User: How can a nanobody grip a surface that mixes charged, polar and greasy side chains across helices, loops and strands? The target is a NIPSNAP protein from Alphaproteobacteria.

Target: MSGYVYLAHLSIPRDMEDAFNALYDSGYVPNLLQVPGVRACRRFKLEWSDSEMPEYLAFYEVDSPDVPKSAAWKEASVRCGWAEKIRPHLTTRRHGLFRELSQAESEAASAIPPGT

Starting nanobody: QVQLVESGGGLVQAGGSLRLSCAVSGRLGSGYSDGWFRQAPGKEREFVATIFSSDGSTLYADSVKGRFTISRDTAKNMVFLQMNSLKIEDTALYYCAVKQWYRIRGTGSWRAIYYWGQGTQVTVSS

Here is the predicted structure of the unmutated complex.
């Protein structure tokens, strides 16, 4: 089974960080973990960067590229009040869906000499 | 260990009804949801319905909305799927499932694990 990850890169004003993290951990992530095809959610805070980068990263391990677009995801995502309490305060919102590279793709990209 | 035992499958005419039952034991903690999936021959297993432990709310696949109802008897650890207005396309092996999630120790991250029953066959005839 191919691996897929759905990323959310988010920024929020400092005075909203506690509310943001509290609702994310108590409501948003637990609700999305219930969606069929969501296997995990990992959240990180930026430690350093060499360029402009949002402070918070969440990514979800999902079974297919369609999971974040599903009706189940949409229904779960609104259940905790995220759209009302947090989303209006976000200053950066970037999302993306990534497919894990296959071993063959990775080996070709590494420029391993032919015939090795 | 989570154990799941389905029952209630069988042969039914199109337009008829069946009620599936699932006895669930061995859940740990409070972070879980109960659900039903199905798999028709030659197709991938697909989501049918789930009921959330947190607030009892439900989600349904579009193909079954308005016809199927998931419910739970918490005192008896039973989960049910009421299937009405059955169609030939509903023919499948139906699995009871428990999705249990937990925080990865020492982090702000979460992981889910699925537990599956053996399945109960539903066959809808013309």
């Amino acid at each position: 089974m191919s691996g897929y990850v759905y990323l959310a890169h988010l920024s929020i004003p400092r005075d909203m960080e506690d509310a943001f993290n509290a609702l994310y951990d108590s409501g948003y992530v637990p609700n999305l973990l219930q969606v069929p095809g969501v296997r995990a959610c990992r959240r990180f805070k930026l430690e350093w960067s060499d360029s402009e980068m949002p402070e918070y990263l969440a990514f979800y391990e999902v079974d297919s590229p369609d999971v974040p677009k599903s009706a189940a995801w949409k229904e779960a995502s609104v259940r905790c009040g995220w759209a009302e309490k947090i989303r209006p305060h976000l200053t950066t919102r970037r999302h993306g869906l990534f497919r894990e590279l296959s071993q063959a793709e990775s080996e070709a990209a590494s420029a391993i000499p032919p015939g090795t | 260990q989570v154990q799941l035992v389905e029952s209630g499958g069988g042969l039914v005419q199109a337009g008829g009804s069946l009620r599936l039952s699932c006895a669930v034991s061995g859940r740990l903690g409070s972070g879980y949801s109960d659900g039903w999936f199905r798999q028709a021959p030659g197709k991938e297993r697909e989501f049918v319905a789930t009921i959330f432990s947190s607030d009892g709310s439900t989600l349904y696949a579009d193909s079954v909305k308005g016809r199927f109802t998931i419910s739970r008897d918490t005192a008896k650890n039973m989960v049910f799927l009421q299937m009405n207005s059955l169609k030939i396309e509903d023919t499948a092996l139906y699995y009871c499932a428990v999705k249990q999630w937990y925080r990865i120790r020492g982090t702000g991250s979460w992981r889910a694990i699925y537990y599956w029953g053996q399945g109960t066959q539903v066959t809808v005839s013309s």

Reply: It has to bury the greasy patches while finding partners for the polar groups it covers. Every structure here is modelled, so each effect on binding is a prediction. Numbering runs sequentially along each chain, not by an antibody scheme. The baseline, the best design so far, begins as this nanobody, which has no reliably predicted pose.

User: Assume the first trial puts tyrosine in place of Ser33 in CDR1 and tryptophan in place of Ser109 in CDR3. Is binding predicted to drop?

Reply: Yes. Neither design settles into a dependable pose, so contacts cannot explain why.

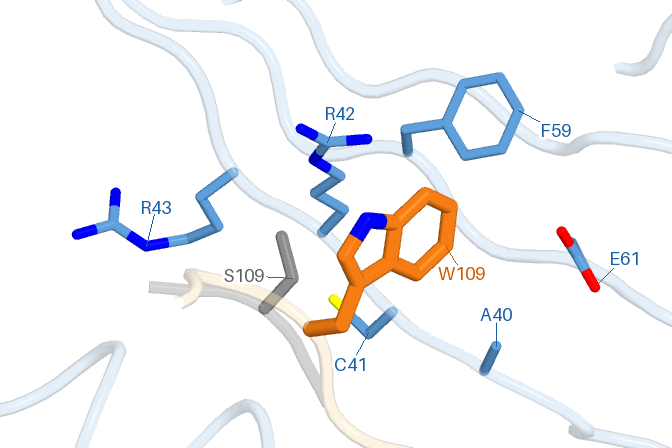
Tryptophan in place of Ser109 near the target's Cys41, Arg42 and Arg43, with the old side chain gray, the new orange and target residues blue. In every panel, a dashed line is a polar contact in that particular model; some don't hold up in repeat predictions, and the text doesn't count them.

User: With glutamate in place of Phe52 in CDR2, does predicted binding go down?

Reply: Yes, it goes down. An aromatic ring becomes an acid, but the placement remains too uncertain to interpret.

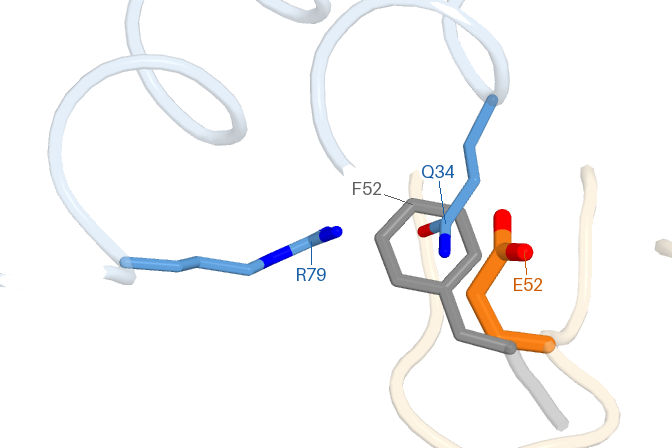
Glutamate in place of Phe52, with the target's Gln34 and Arg79.

User: Are glutamate in place of Asp55 and glutamine in place of Leu59, both in CDR2, expected to increase affinity?

Reply: No, a decrease is expected. The pose stays unresolved, and neither replacement can be singled out.

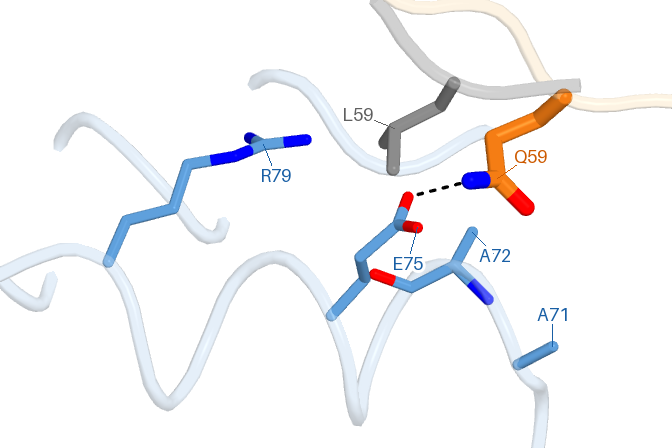
Glutamine in place of Leu59, with the target's Ala71, Ala72, Glu75 and Arg79.

User: Tell me whether proline in place of Ser109 gains or loses affinity.

Reply: It loses predicted affinity. Proline removes a hydroxyl and constrains the backbone, though no trustworthy pose shows whether either matters.

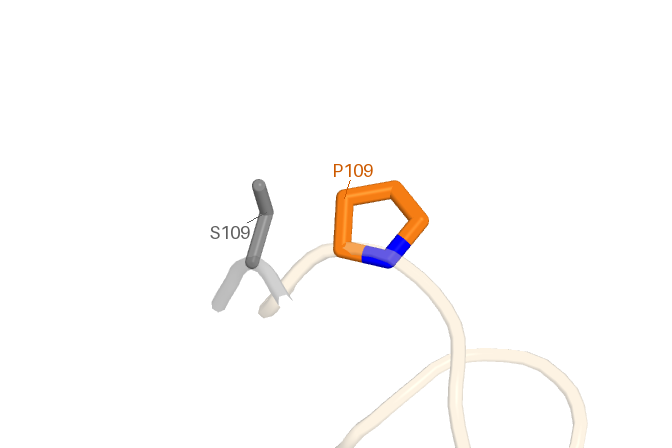
Proline in place of Ser109, with the old binder laid onto the new pose and no target residue close enough to draw.

User: With tyrosine in place of Asp55, does the nanobody bind less well than the baseline?

Reply: Yes, less well in the prediction, again with no clear interface to explain it.

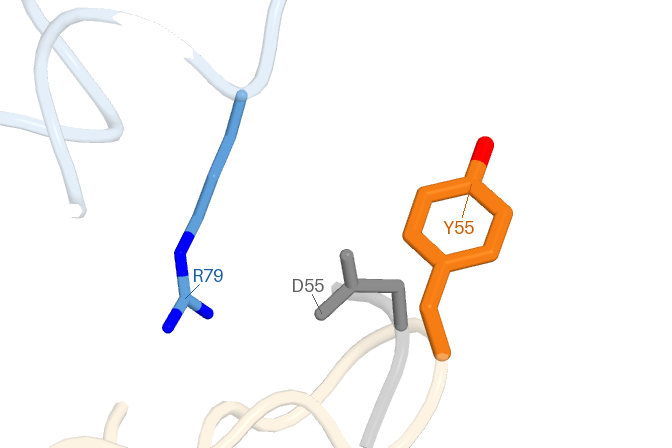
Tyrosine in place of Asp55, with the target's Arg79.

User: Is the binder improved by threonine in place of Ser109?

Reply: It appears so, with a large predicted gain, and this becomes the baseline. A defined pose emerges in which Thr109 hydrogen-bonds to the target's strand residue Arg42 and rests against it. Threonine keeps serine's hydroxyl, and its branched shape may favor the extended backbone needed alongside a strand.

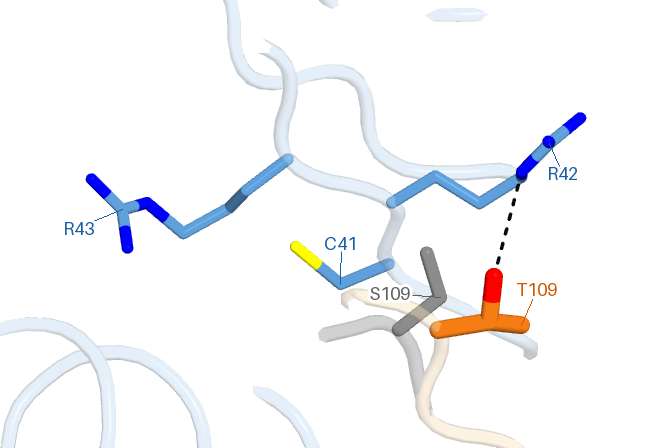
Threonine in place of Ser109, with the target's Cys41, Arg42 and Arg43.

User: Suppose we introduce histidine in place of Phe52 and asparagine in place of Trp110 in CDR3. Is binding predicted to drop?

Reply: Yes, steeply, and the pose becomes uncertain. Phe52 lies against the target's Asn31, Gln34 and Arg79 in the baseline. Trp110 touches the target's Asp25, Val29, Leu33, Cys41 and Arg43, and pairs its backbone with Cys41. Asparagine probably cannot fill that space, but the histidine may also contribute.

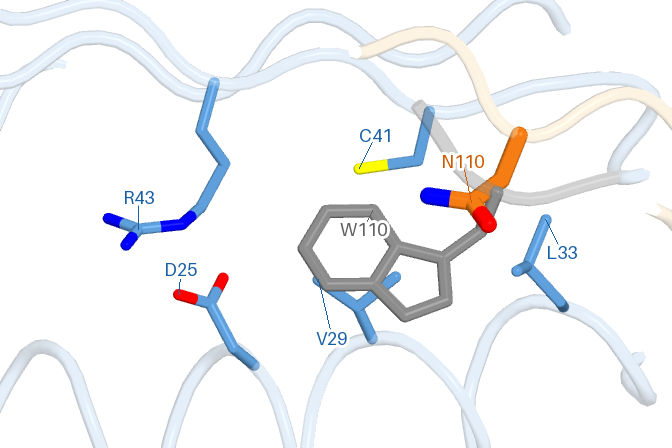
Asparagine in place of Trp110, with the target's Asp25, Val29, Leu33, Cys41 and Arg43.

User: After putting glutamine in place of Thr58 in CDR2, does binding go down?

Reply: No, it is predicted to stay about level, and the baseline stands. Thr58's backbone hydrogen bond to the target's Arg79 disappears, with no lasting contact from glutamine, and the binder's Leu59 leaves the target's Glu75. These contacts seem dispensable.

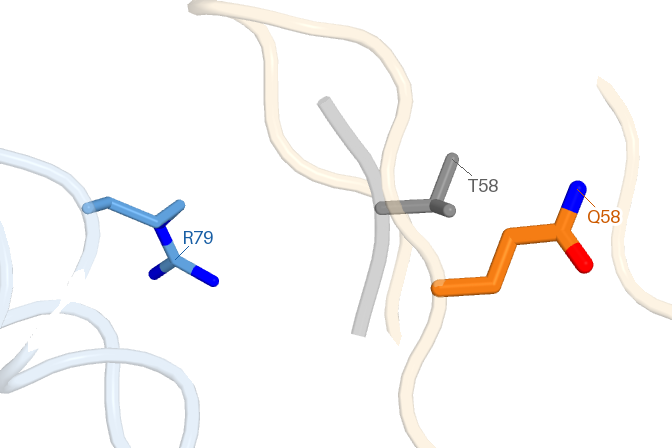
Glutamine in place of Thr58, with the target's Arg79.

User: Is aspartate in place of Ala112 in CDR3 expected to increase affinity?

Reply: No, a large decrease is expected, and the model no longer places the binder reliably. Ala112 forms a backbone hydrogen bond with the backbone of the target's Arg39. A larger, charged side chain may disturb that close approach.

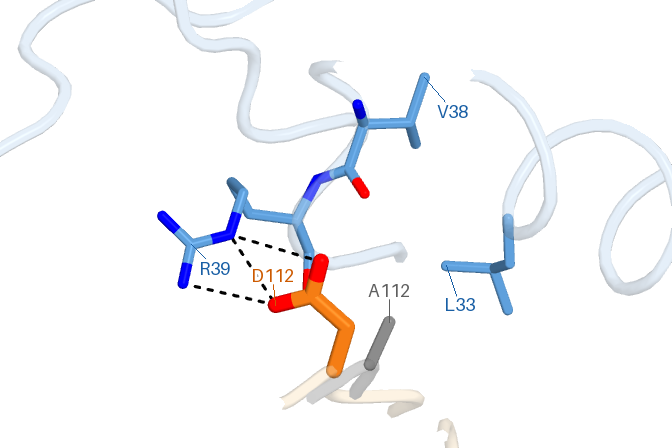
Aspartate in place of Ala112, with the target's Leu33, Val38 and Arg39.

User: Do asparagine in place of Asp34 in CDR1 and tryptophan in place of Tyr102 in CDR3 gain or lose affinity?

Reply: Together they gain predicted affinity, and both enter the baseline. Neither position holds a steady target contact before or after, while the binder's Trp101 shifts from the target's Pro30 to its Gln34. The effect may come through loop shape, and neither replacement can take sole credit.

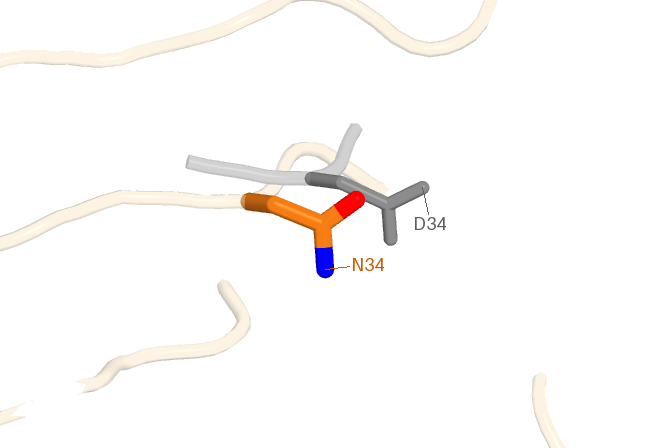
Asparagine in place of the binder's Asp34, with no target residue close enough to draw.

User: Does tryptophan in place of Arg103 in CDR3 bind less well than the baseline?

Reply: Yes, far less well by prediction. Arg103 forms a salt bridge with Asp25 on a target helix. Neutral tryptophan cannot supply that pairing, which may explain why the pose loses definition.

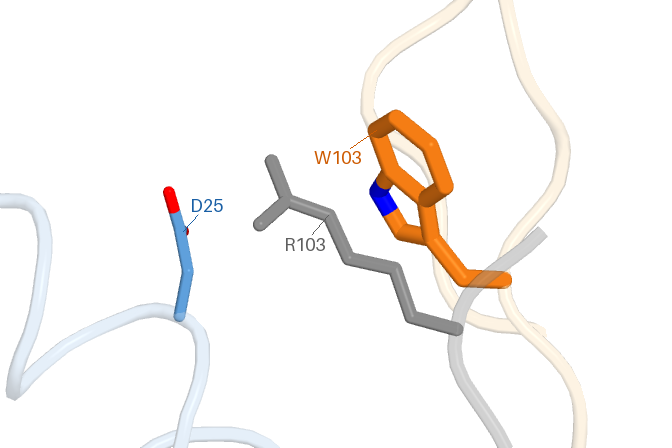
Tryptophan in place of Arg103, with the target's Asp25.

User: Does glutamate in place of Arg111 in CDR3 improve the binder?

Reply: It appears not; predicted binding worsens. Arg111 makes a salt bridge with the target's Glu61, whereas glutamate only grazes the target's Arg39 and Ala40. Losing the attraction, perhaps with added repulsion, is the likely cost.

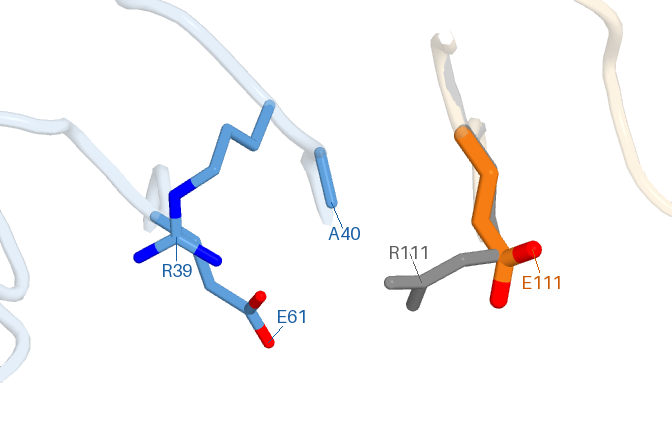
Glutamate in place of Arg111, with the target's Arg39, Ala40 and Glu61.

User: Assume isoleucine in place of Ala112. Is binding predicted to drop?

Reply: Yes. Isoleucine leans on the target's Leu33 and Arg39, but the backbone bond to Arg39 is gone. Elsewhere, the binder's Lys65 gains a salt bridge with the target's Glu75, and its Leu59 leaves the target's Ala72. As with aspartate, extra bulk seems to spoil the backbone pairing.

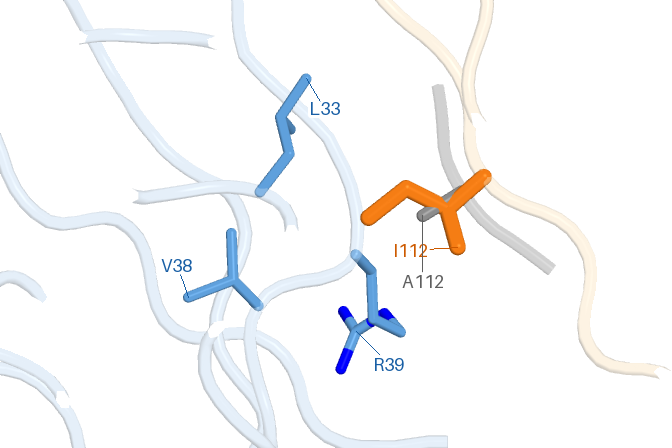
Isoleucine in place of Ala112, with the target's Leu33, Val38 and Arg39.

User: With aspartate in place of Asn34 and serine in place of Thr109, does binding go down?

Reply: Yes, in the prediction. The binder's position 34 still has no steady contact. Serine merely brushes the target's Cys41 and Arg42, losing threonine's hydrogen bond and snug fit against Arg42. That fits the earlier preference for threonine, though the aspartate could share the blame.

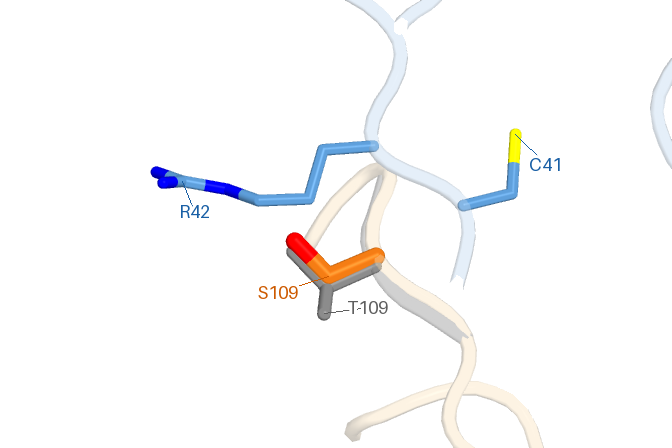
Serine in place of Thr109, with the target's Cys41 and Arg42.

User: Is lysine in place of Phe52 expected to increase affinity?

Reply: Yes, a large increase is expected, and it joins the baseline. Phenylalanine lies against the target's Gln34 and Arg79; lysine keeps the Gln34 contact and hydrogen-bonds to the target's Asn31. The binder's Thr50 now meets Gln34 too. The binder's Ser57 trades its hydrogen bond to Arg79 for a backbone bond to Gln34, while nestling against Arg79. This polar helix face seems to suit a long, flexible, positive donor, which neither glutamate nor histidine matches, although those trials were hard to interpret.

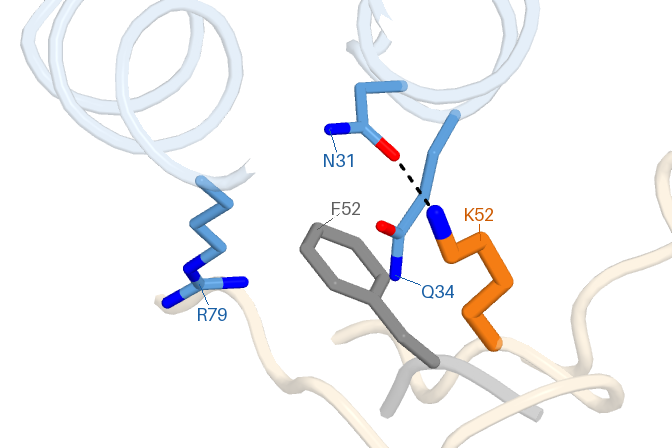
Lysine in place of Phe52, with the target's Asn31, Gln34 and Arg79.

User: Tell me whether valine in place of Lys99 in CDR3 gains or loses affinity.

Reply: It loses a great deal of predicted affinity, along with any reliable pose. Lys99 hydrogen-bonds to the backbone of the target's Leu33, Val35 and Val38, where a helix turns into a loop. Carbonyls there suit an ammonium group, and valine has neither the reach nor a side-chain donor.

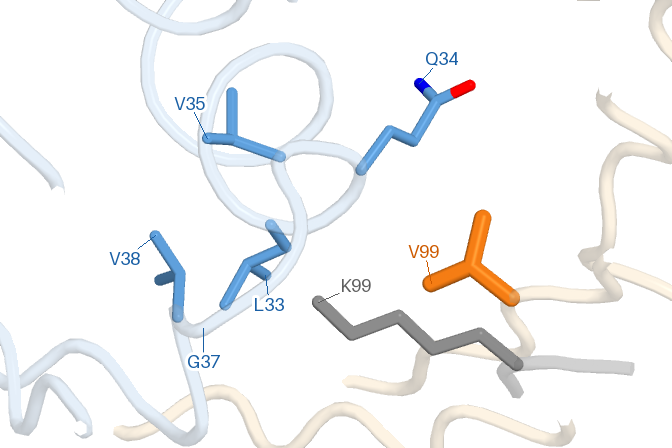
Valine in place of Lys99, with the target's Leu33, Val35 and Val38.

User: With serine in place of Thr109 and leucine in place of Arg111, does it bind less well than the baseline?

Reply: Yes, the prediction is far worse. Serine here preserves the hydrogen bond and contact with the target's Arg42, but leucine loses the Glu61 salt bridge and only skims the target's Arg39 and Ala40. The binder's Trp110 slips from the target's Cys41 and Arg43 toward its Pro30, and the binder's Ser57 regains its hydrogen bond to the target's Arg79. The missing salt bridge is a plausible cause, although this trial does not isolate it.

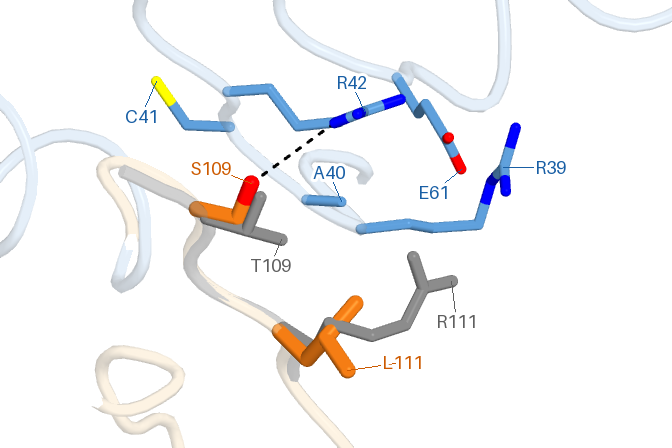
Serine in place of Thr109 and leucine in place of Arg111, with the target's Arg39, Ala40, Cys41, Arg42 and Glu61.

User: Which design is best overall, and what does this target want?

Reply: The best carries Asn34, Lys52, Trp102 and Thr109. It has a confidently modelled interface and is predicted to bind far better than the start.

Final nanobody: QVQLVESGGGLVQAGGSLRLSCAVSGRLGSGYSNGWFRQAPGKEREFVATIKSSDGSTLYADSVKGRFTISRDTAKNMVFLQMNSLKIEDTALYYCAVKQWWRIRGTGTWRAIYYWGQGTQVTVSS

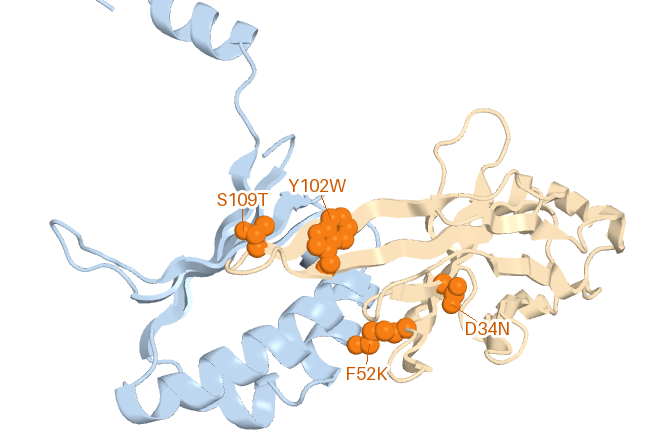
The whole final complex, with the target pale blue, the binder pale orange and side chains that differ from the start as orange spheres.

The predictions favor a CDR3 running along the target's strand, with the backbones of the binder's Gly108, Trp110 and Ala112 bonded to the target's Arg43, Cys41 and Arg39. That stretch appears to want threonine at 109, a large aromatic at 110 and a small side chain at 112.

They also favor well-placed positive groups on the binder: Arg103 for the target's Asp25, Arg111 for its Glu61, Lys99 for the carbonyls at its helix end and Lys52 for its Asn31. The binder's Asn34 and Trp102 are favored as a pair, while its position 58 tolerates glutamine. The predictions argue against trading those positive groups for greasy or acidic ones, or crowding the backbone pairing at 112.